How does a protein grip the side of a β-sheet? An exposed strand offers backbone hydrogen bonds, but the side chains around it mix greasy patches with charges that are costly to pull out of water. That is the problem a nanobody faces on this target, an OB domain-containing protein from unclassified Acidobacteriota.

Target sequence: MELLETKQSATQTTIDIVGQVKNISTREVSGVTVYCDFQDAAGKSVRVVEGQLDTDPLAPNKISTFKISTRSSPEVKRFNVTFAQIFGGRLVTKDSRKP

Starting nanobody: QVQLVESGGGPVEAGGSLRLSCAASGRFFSNHPMAWFRQAPGKEREFLSVLIASAGITSIADSVKGRFTMSRDPAKITVYLQMNGLKPEDTAVYYCAAKGKGGYYDLNEPDVYDDWGQGTQVTVSS

Predicted starting complex, target first:
């Protein structure tokens, strides 16, 4: 999986992460789970939110969007995104996001 | 179907340590989120930690950060909660939980977990 882009937006009550991921493998993937680890300024995990791709199954070389939402929390300063299949094992992620 | 069995609880003196174990049986894969919760008498179930081995994520609640550590045996489907510097306020029933179905979920919330152990009592004397 190749993580192409994430965009964070926040209100007083919610934090939203919207992103795009590409299947760079030669095989269709199904049941992809998205984990967003929301972290404090020190990089320590505050909350983990599970989500799913908007496109399932995801064919080779196709792009899916995803959205993760959680409650706003003053200690959340960072986030990290990981992809996995609960029954199919770990998906290696290439991070191609620009700063 | 997944069955979870906690062990390692019991009485312990304040300042002491315990290591809780949670063994999974049935069809269970290491990439399931697994969590520890506790419930003191008259209180709601409190999130302690979650581990998602496939994602390389471990989250520990602030209330026990620095004292409790969650880990996994890479050779078996067993997770541990190492508890150090125990205090009387840590007295509770400790529960292991596992999530089997995908979706949109806050993994710190007890309602999102599909499978629960029966719990193990930890009693910390002053």
């Amino acid at each position: 999986m190749e993580l192409l882009e994430t965009k964070q937006s926040a209100t007083q009550t919610t934090i939203d992460i919207v992103g795009q991921v590409k299947n760079i493998s030669t095989r269709e993937v199904s049941g992809v789970t998205v984990y967003c680890d929301f972290q404090d300024a020190a990089g320590k995990s505050v909350r983990v939110v599970e989500g799913q791709l908007d496109t399932d199954p995801l064919a080779p070389n196709k792009i899916s969007t995803f959205k993760i939402s959680t409650r706003s929390s003053p200690e959340v300063k960072r986030f990290n995104v990981t992809f996995a299949q609960i029954f199919g094992g770990r998906l290696v992620t290439k991070d191609s996001r620009k700063p | 179907q997944v069955q979870l069995v906690e062990s390692g609880g019991g009485p312990v003196e304040a300042g002491g340590s315990l290591r809780l174990s949670c063994a999974a049986s049935g069809r269970f894969f290491s990439n399931h989120p697994m969590a520890w919760f506790r419930q003191a008498p008259g209180k709601e179930r409190e999130f302690l930690s979650v581990l998602i081995a496939s994602a390389g994520i471990t989250s520990i609640a602030d209330s026990v950060k620095g004292r409790f550590t969650m880990s996994r045996d890479p050779a078996k489907i067993t997770v541990y909660l190492q508890m150090n510097g125990l205090k009387p306020e840590d007295t509770a029933v400790y529960y292991c939980a596992a999530k089997g179905k995908g979706g949109y979920y806050d993994l710190n919330e007890p309602d999102v977990y599909d499978d629960w152990g029966q719990g193990t009592q930890v009693t910390v004397s002053s």

Residues are numbered sequentially along each chain, not by an antibody scheme. Every structure and every shift in binding here is computed, not measured.

At the start, the binder's CDR3 loop pairs its backbone with the target strand carrying V48 and E50. CDR2 covers the target's Y35, and CDR1 rests against its I86. All edits are to the binder, and each variant is built on and compared with the current lead, initially the starting nanobody.

Which way would you say F29S, K101R and G102R push predicted affinity, up or down?

Result: up, and this variant becomes the current lead. In CDR3, G102 hardly reached the target, whereas R102 lies against the target's G31 and I86 and forms a salt bridge with its D56. The binder's G103 also gains a backbone hydrogen bond to target E50. S29 and R101 make only glancing contact, so the long reach of R102 is a plausible explanation, though the three edits come together.

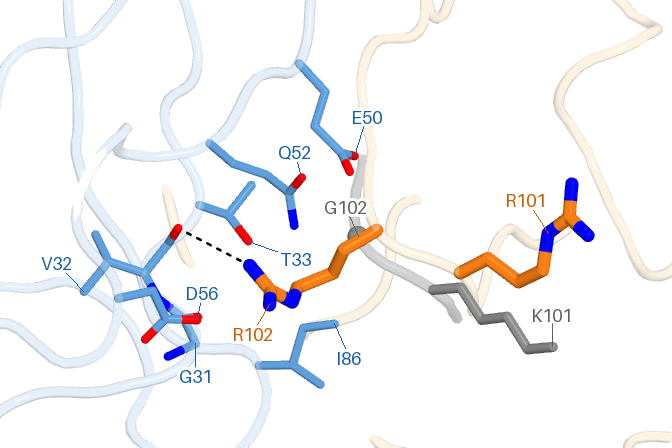
G102R and K101R near target G31, E50, D56 and I86, with old side chains gray, new ones orange and target residues blue. Here and below, any dashes link polar atoms that lie close in one sampled model; a bond that most other predictions lack is treated as absent in the text.

Do P33L, I57H and Y104D weaken binding in the model?

Result: yes, severely, and no reliable bound structure emerges. In the current lead, I57 in CDR2 touches target V48, while Y104 in CDR3 lies over target G51 and Q52, hydrogen-bonding to the latter's backbone. Both edits trade nonpolar surface for polarity, which may hurt, but P33L could also reshape CDR1.

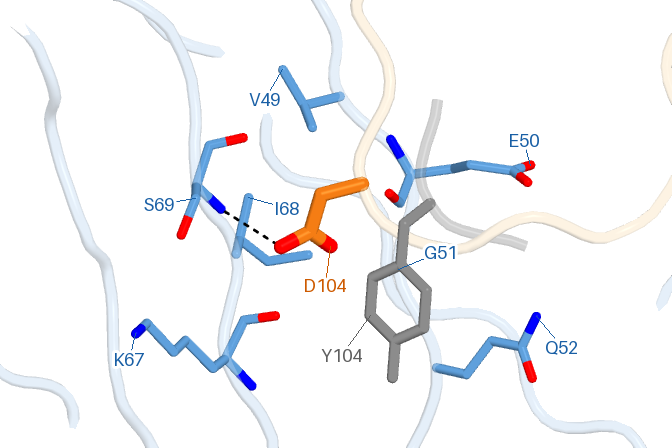
Y104D beside target E50, G51 and Q52.

Any predicted binding penalty from A55L, Y104A and D106R?

Result: yes, a heavy one, and the model cannot place the binder with confidence. D106 in CDR3 had formed a salt bridge with target R47, so arginine would bring like charges together. The variant also removes the ring at binder position 104 and enlarges a CDR2 residue lying against target Y35 and T82. Any of these could contribute.

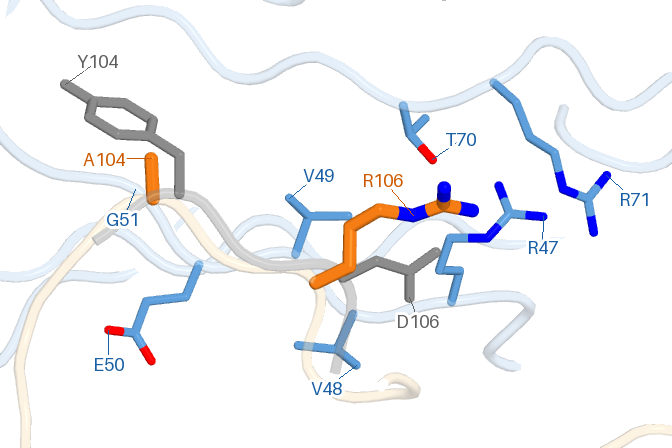
D106R and Y104A near target R47, G51 and R71.

True or false: N31S, S54A and A55V strengthen predicted binding.

Result: false; it is essentially unchanged. The binder's S31 trades asparagine's hydrogen bond to the target's I86 backbone for bonds to Y35, Q85 and G89, and V55 reaches target R90. Meanwhile, binder position 54 loses its backbone bond to R90. Gains and losses may cancel, and the current lead stays.

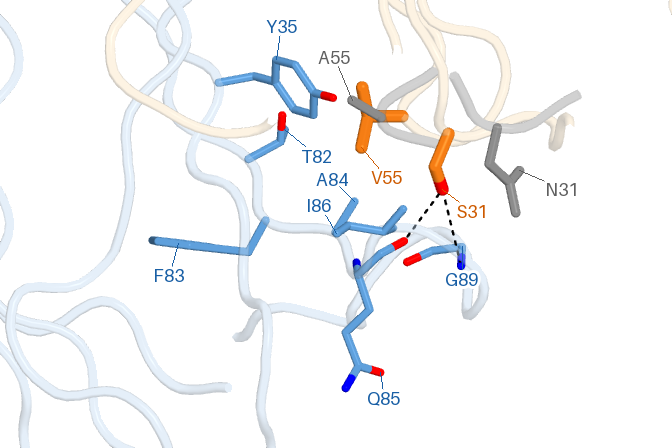
N31S and A55V among target Y35, T82, Q85 and I86.

What is your guess for K99L: does modelled affinity rise or fall?

Result: it rises, making this the current lead. K99, at the base of CDR3, formed a salt bridge with target E50. Leucine only grazes that residue, while the binder's Y105 now settles against it. Perhaps the bridge never repaid the cost of stripping water from the lysine.

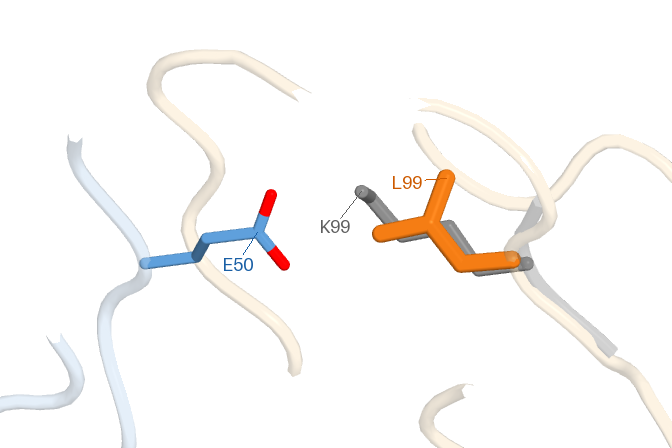
K99L next to target E50.

Are A53Y, L99K and R102A expected to weaken binding?

Result: yes, they are. The bridge from binder position 99 to target E50 returns, but A102 gives up arginine's bridge to target D56, its hydrogen bond to the V32 backbone and its hold on G31 and Q52. Y53 in CDR2 merely skims target R90. Since lysine at 99 has already fared worse than leucine, the lost arginine need not explain the whole drop.

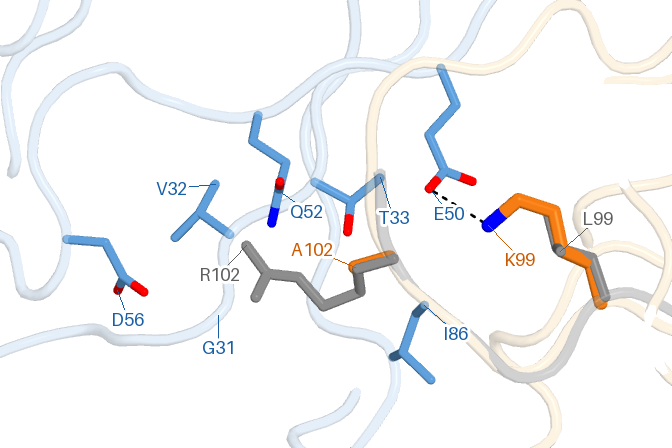
R102A and L99K near target V32, E50, Q52 and D56.

Is there a computed penalty for G56E, L107F and N108W?

Result: yes, a large one, with no trustworthy binding geometry. In CDR3, L107 sat among target Y35, V48 and E50, pairing its backbone with V48, and N108 hydrogen-bonded to the target's V46 backbone. Two bulky rings might disrupt this strand pairing, though replacing a flexible CDR2 glycine could matter too.

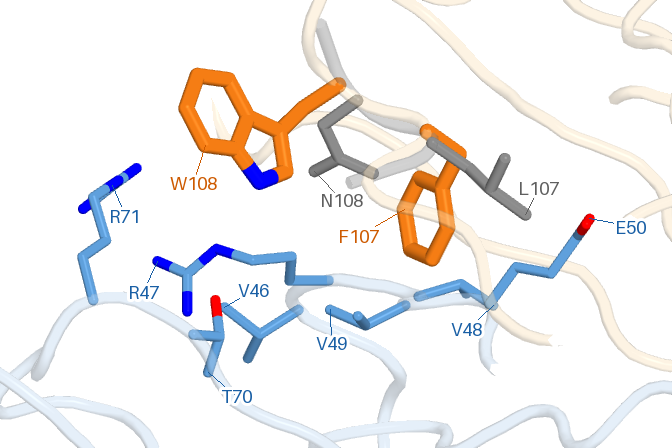
L107F and N108W laid onto the current lead's pose, near target V46, R47 and V48.

True or false: A55V on its own improves modelled binding.

Result: false; it stays about level, and the edit is not kept. Valine retains alanine's contacts with target Y35 and T82 and adds R90, but several contacts fade elsewhere, including that of the binder's I57 with Y35. There seems to be room for a slightly larger side chain, with little reward.

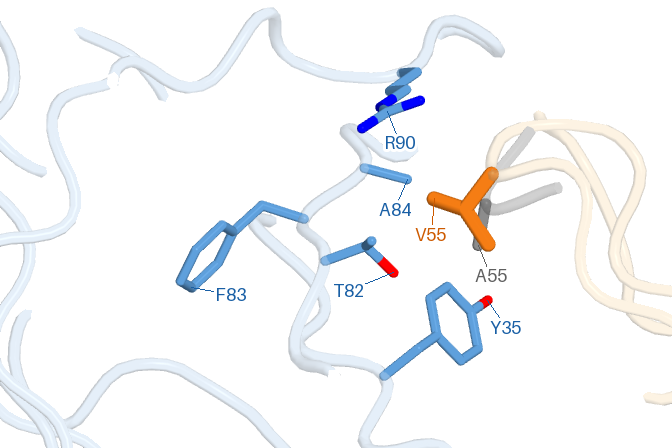
A55V beside target Y35, T82 and R90.

Would you expect S29L, S59H and G103A to move predicted affinity up or down?

Result: far down, leaving the binder's position uncertain. All three original residues made hydrogen bonds to the target: S29 to the I86 backbone, S59 to S45, and G103, through its own backbone, to E50. Larger residues may not fit these close approaches, but their effects cannot be separated.

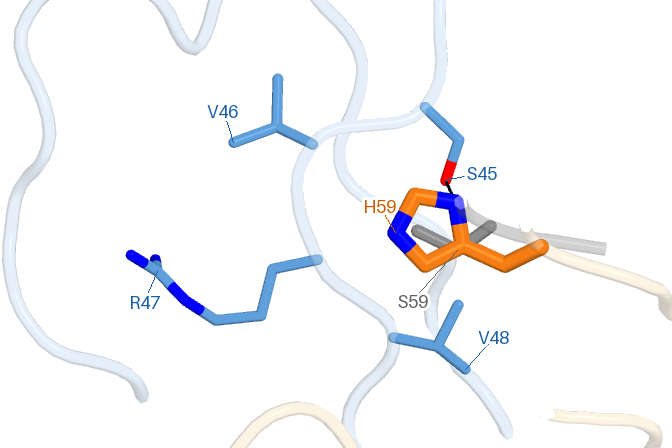
S59H near target S45, V46 and R47.

Do V50L, G100Y and L107R weaken computed binding?

Result: yes, greatly. The binder's R107 keeps the backbone pairing with target V48 and even bridges to E50, but loses leucine's contact with Y35. The binder's L50 still touches V48, Y100 scarcely reaches the target, and CDR1 loses packing on target I86. A charge may be a poor substitute for leucine in this greasy patch, although the other edits could share the blame.

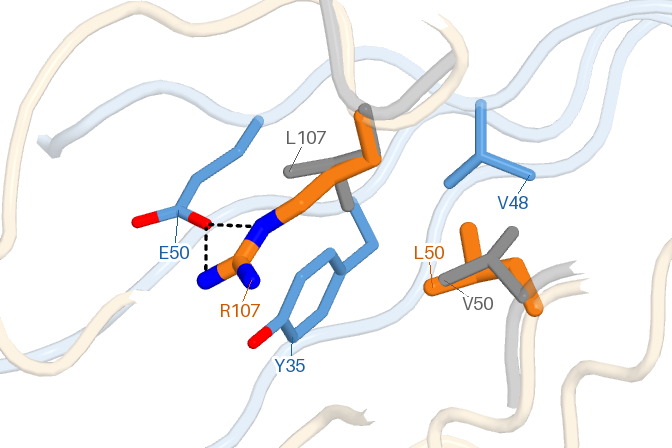
L107R and V50L around target Y35, V48 and E50.

Does the model charge a penalty for V50F, I57F and Y104T?

Result: it does, a steep one, and finds no convincing complex. The binder's V50 and I57 both rested on target V48, with I57 also reaching Y35 and D37. Two phenylalanines could overcrowd that surface, while threonine at 104 is probably too small to cover target G51 and Q52 as tyrosine did.

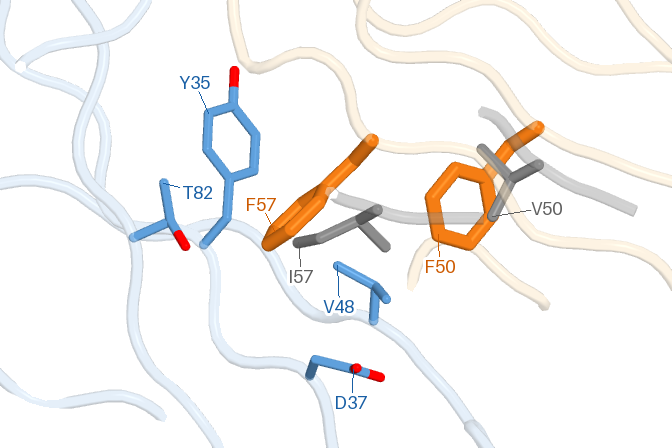
I57F and V50F near target Y35, D37 and V48.

True or false: S54E, S59L and L107W tighten predicted binding.

Result: false; it gets much weaker, and no dependable bound arrangement appears. The binder's S54 had little contact to lose. However, L59 lacks the hydroxyl for serine's bond to target S45, and tryptophan may be too large for leucine's place beside target Y35 and V48.

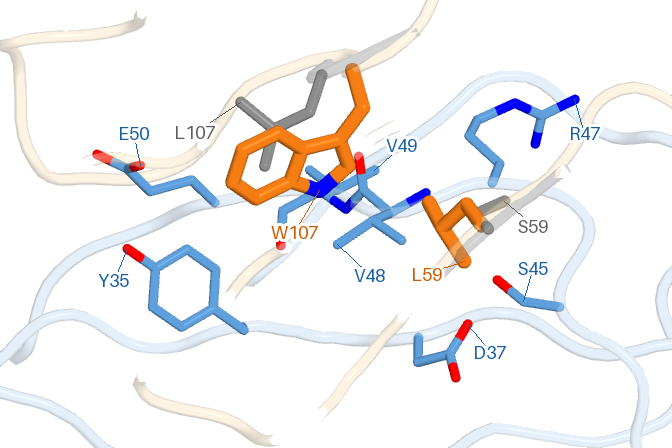
L107W and S59L laid onto the current lead's pose, near target Y35, S45 and V48.

How would you call N31S alone: predicted affinity up or down?

Result: neither direction, it seems, so the current lead stands. Serine keeps asparagine's contact with target I86 and adds a hydrogen bond to its backbone, while the binder's I57 loses touch with target D37. A new hydrogen bond often just replaces one to water, which may be why little changes.

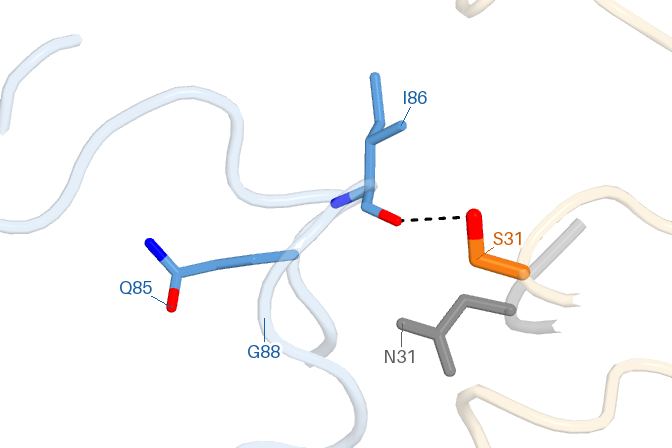
N31S beside target Q85, I86 and G88.

Do V50A, T58P and G103E weaken modelled binding?

Result: yes, sharply, with no credible docked structure. In CDR2, alanine shortens a side chain that touched target V48, and proline constrains the backbone beside the binder's S59. E103 would put an acid where glycine's backbone bonded to another acid, target E50. Each is a plausible liability.

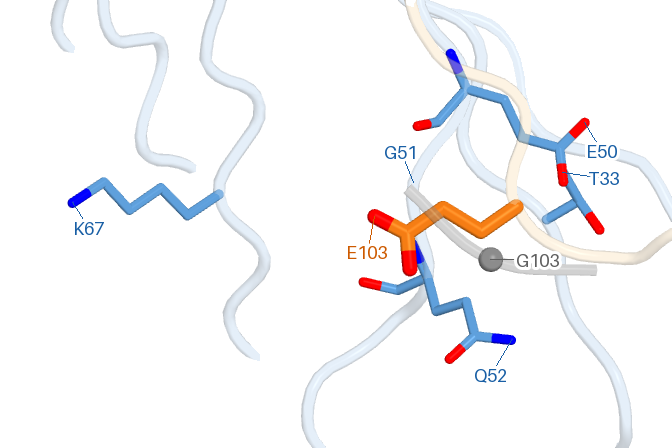
G103E laid onto the current lead's pose, near target E50, Q52 and K67.

Any expected penalty from G103Y by itself?

Result: yes, a large one; this single edit leaves the model unsure how the binder sits. Glycine had brought the CDR3 backbone within hydrogen-bonding distance of target E50. That approach may leave no space for a side chain, or need a backbone shape that only glycine adopts easily.

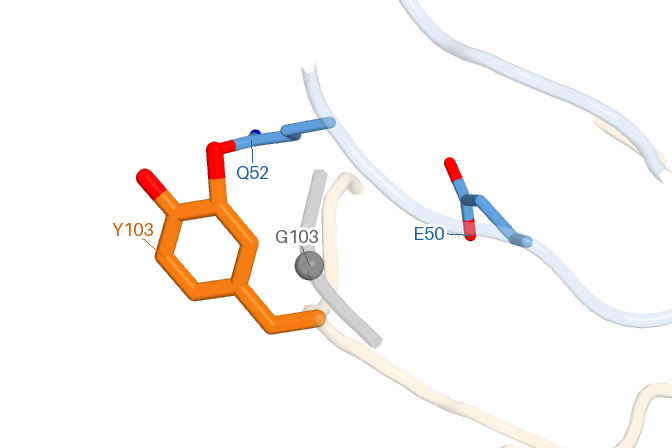
G103Y beside target E50 and Q52.

True or false: N31S, A55V and G100T together strengthen computed binding.

Result: true, and all three enter the current lead. The binder's S31 hydrogen-bonds with target Y35 and the Q85 backbone, V55 adds R90, and CDR1 residues R27 and S29 now lean on target F87. T100 makes no lasting contact, where glycine had brushed F87. Since N31S and A55V were each neutral alone, threonine may help by shaping CDR3, or the edits may work only in combination.

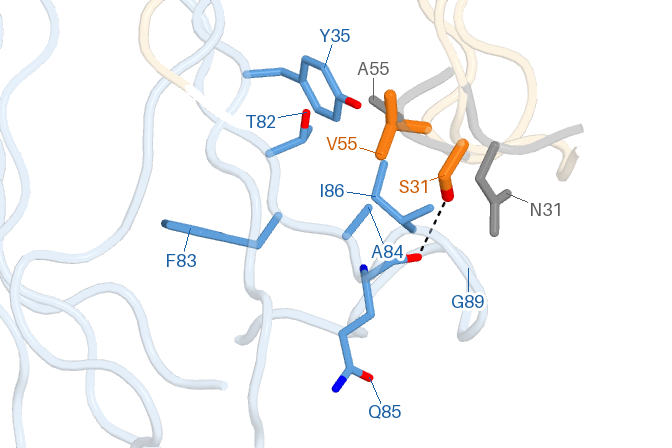
N31S and A55V near target Y35, T82, Q85 and I86.

What do you make of G103R: does predicted affinity climb or drop?

Result: it drops a long way. Arginine might seem a natural partner for target E50, but it makes no stable contact, and glycine's backbone bond disappears. Its neighbors suffer too: R102 loses target D56 and G31, and Y104 loses target G51. As with tyrosine, the side chain appears to disturb the loop's fit.

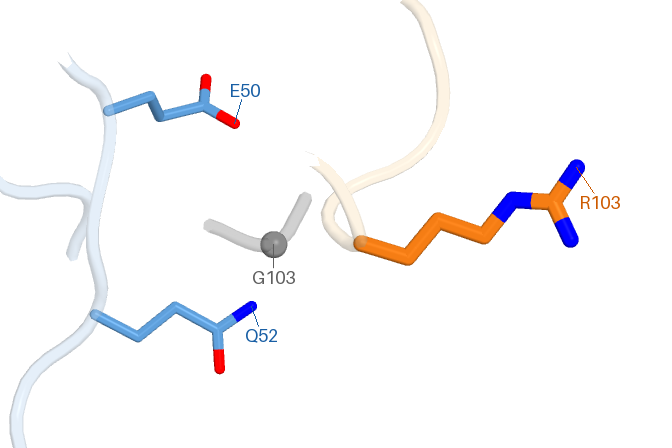
G103R beside target E50 and Q52.

Are R27A, L99Y and E109T predicted to weaken binding?

Result: yes. The binder's Y99 packs against target E50 and hydrogen-bonds to it, improving on leucine's faint contact. But T109 loses the salt bridge to target R71, A27 loses target F87, and CDR1 sheds further bonds to target I86 and Y35. Those losses may outweigh the gain.

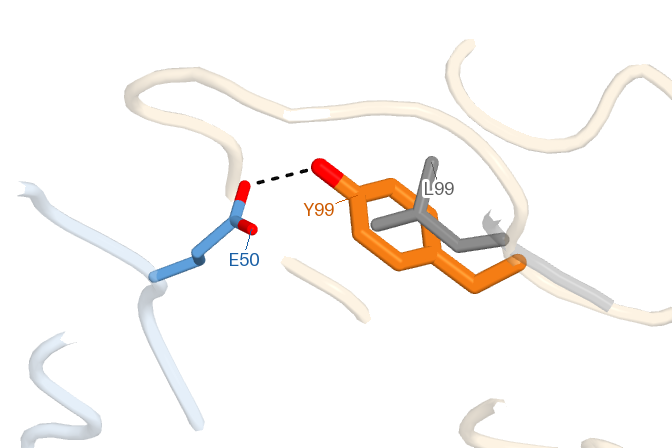
L99Y next to target E50.

The best design overall carries F29S, N31S, A55V, K99L, G100T, K101R and G102R. It is predicted to bind far better than the starting nanobody, with a confidently modelled interface.

Final sequence: QVQLVESGGGPVEAGGSLRLSCAASGRFSSSHPMAWFRQAPGKEREFLSVLIASVGITSIADSVKGRFTMSRDPAKITVYLQMNGLKPEDTAVYYCAALTRRGYYDLNEPDVYDDWGQGTQVTVSS

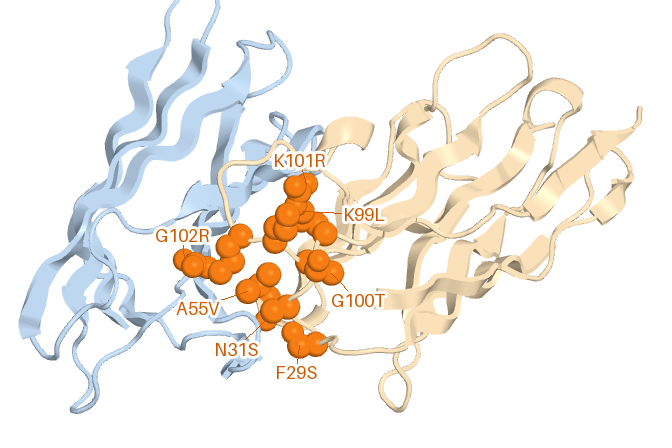
The final complex, with the target pale blue, the binder pale orange and the side chains that differ from the start as orange spheres.

So what does this target want? The predictions favor a CDR3 that runs closely along the target's V46 to Q52 strand, making backbone bonds through binder positions 103, 104, 105 and 107. The firmest evidence, from single edits, is for glycine at 103 and leucine over lysine at 99. Grouped edits suggest keeping tyrosine at 104, leucine at 107 and asparagine at 108, with arginine at 102 facing target D56 and acids at 106 and 109 facing target R47 and R71.

Around that core, the predictions favor modest aliphatic side chains at binder positions 50, 55 and 57 by the target's Y35 and V48 patch. They favor serines at 29 and 31 against the target's Q85 to F87 stretch, and at 59 against its S45. They argue against any side chain at 103, bulky rings near target V48, and adding a salt bridge to target E50 for its own sake.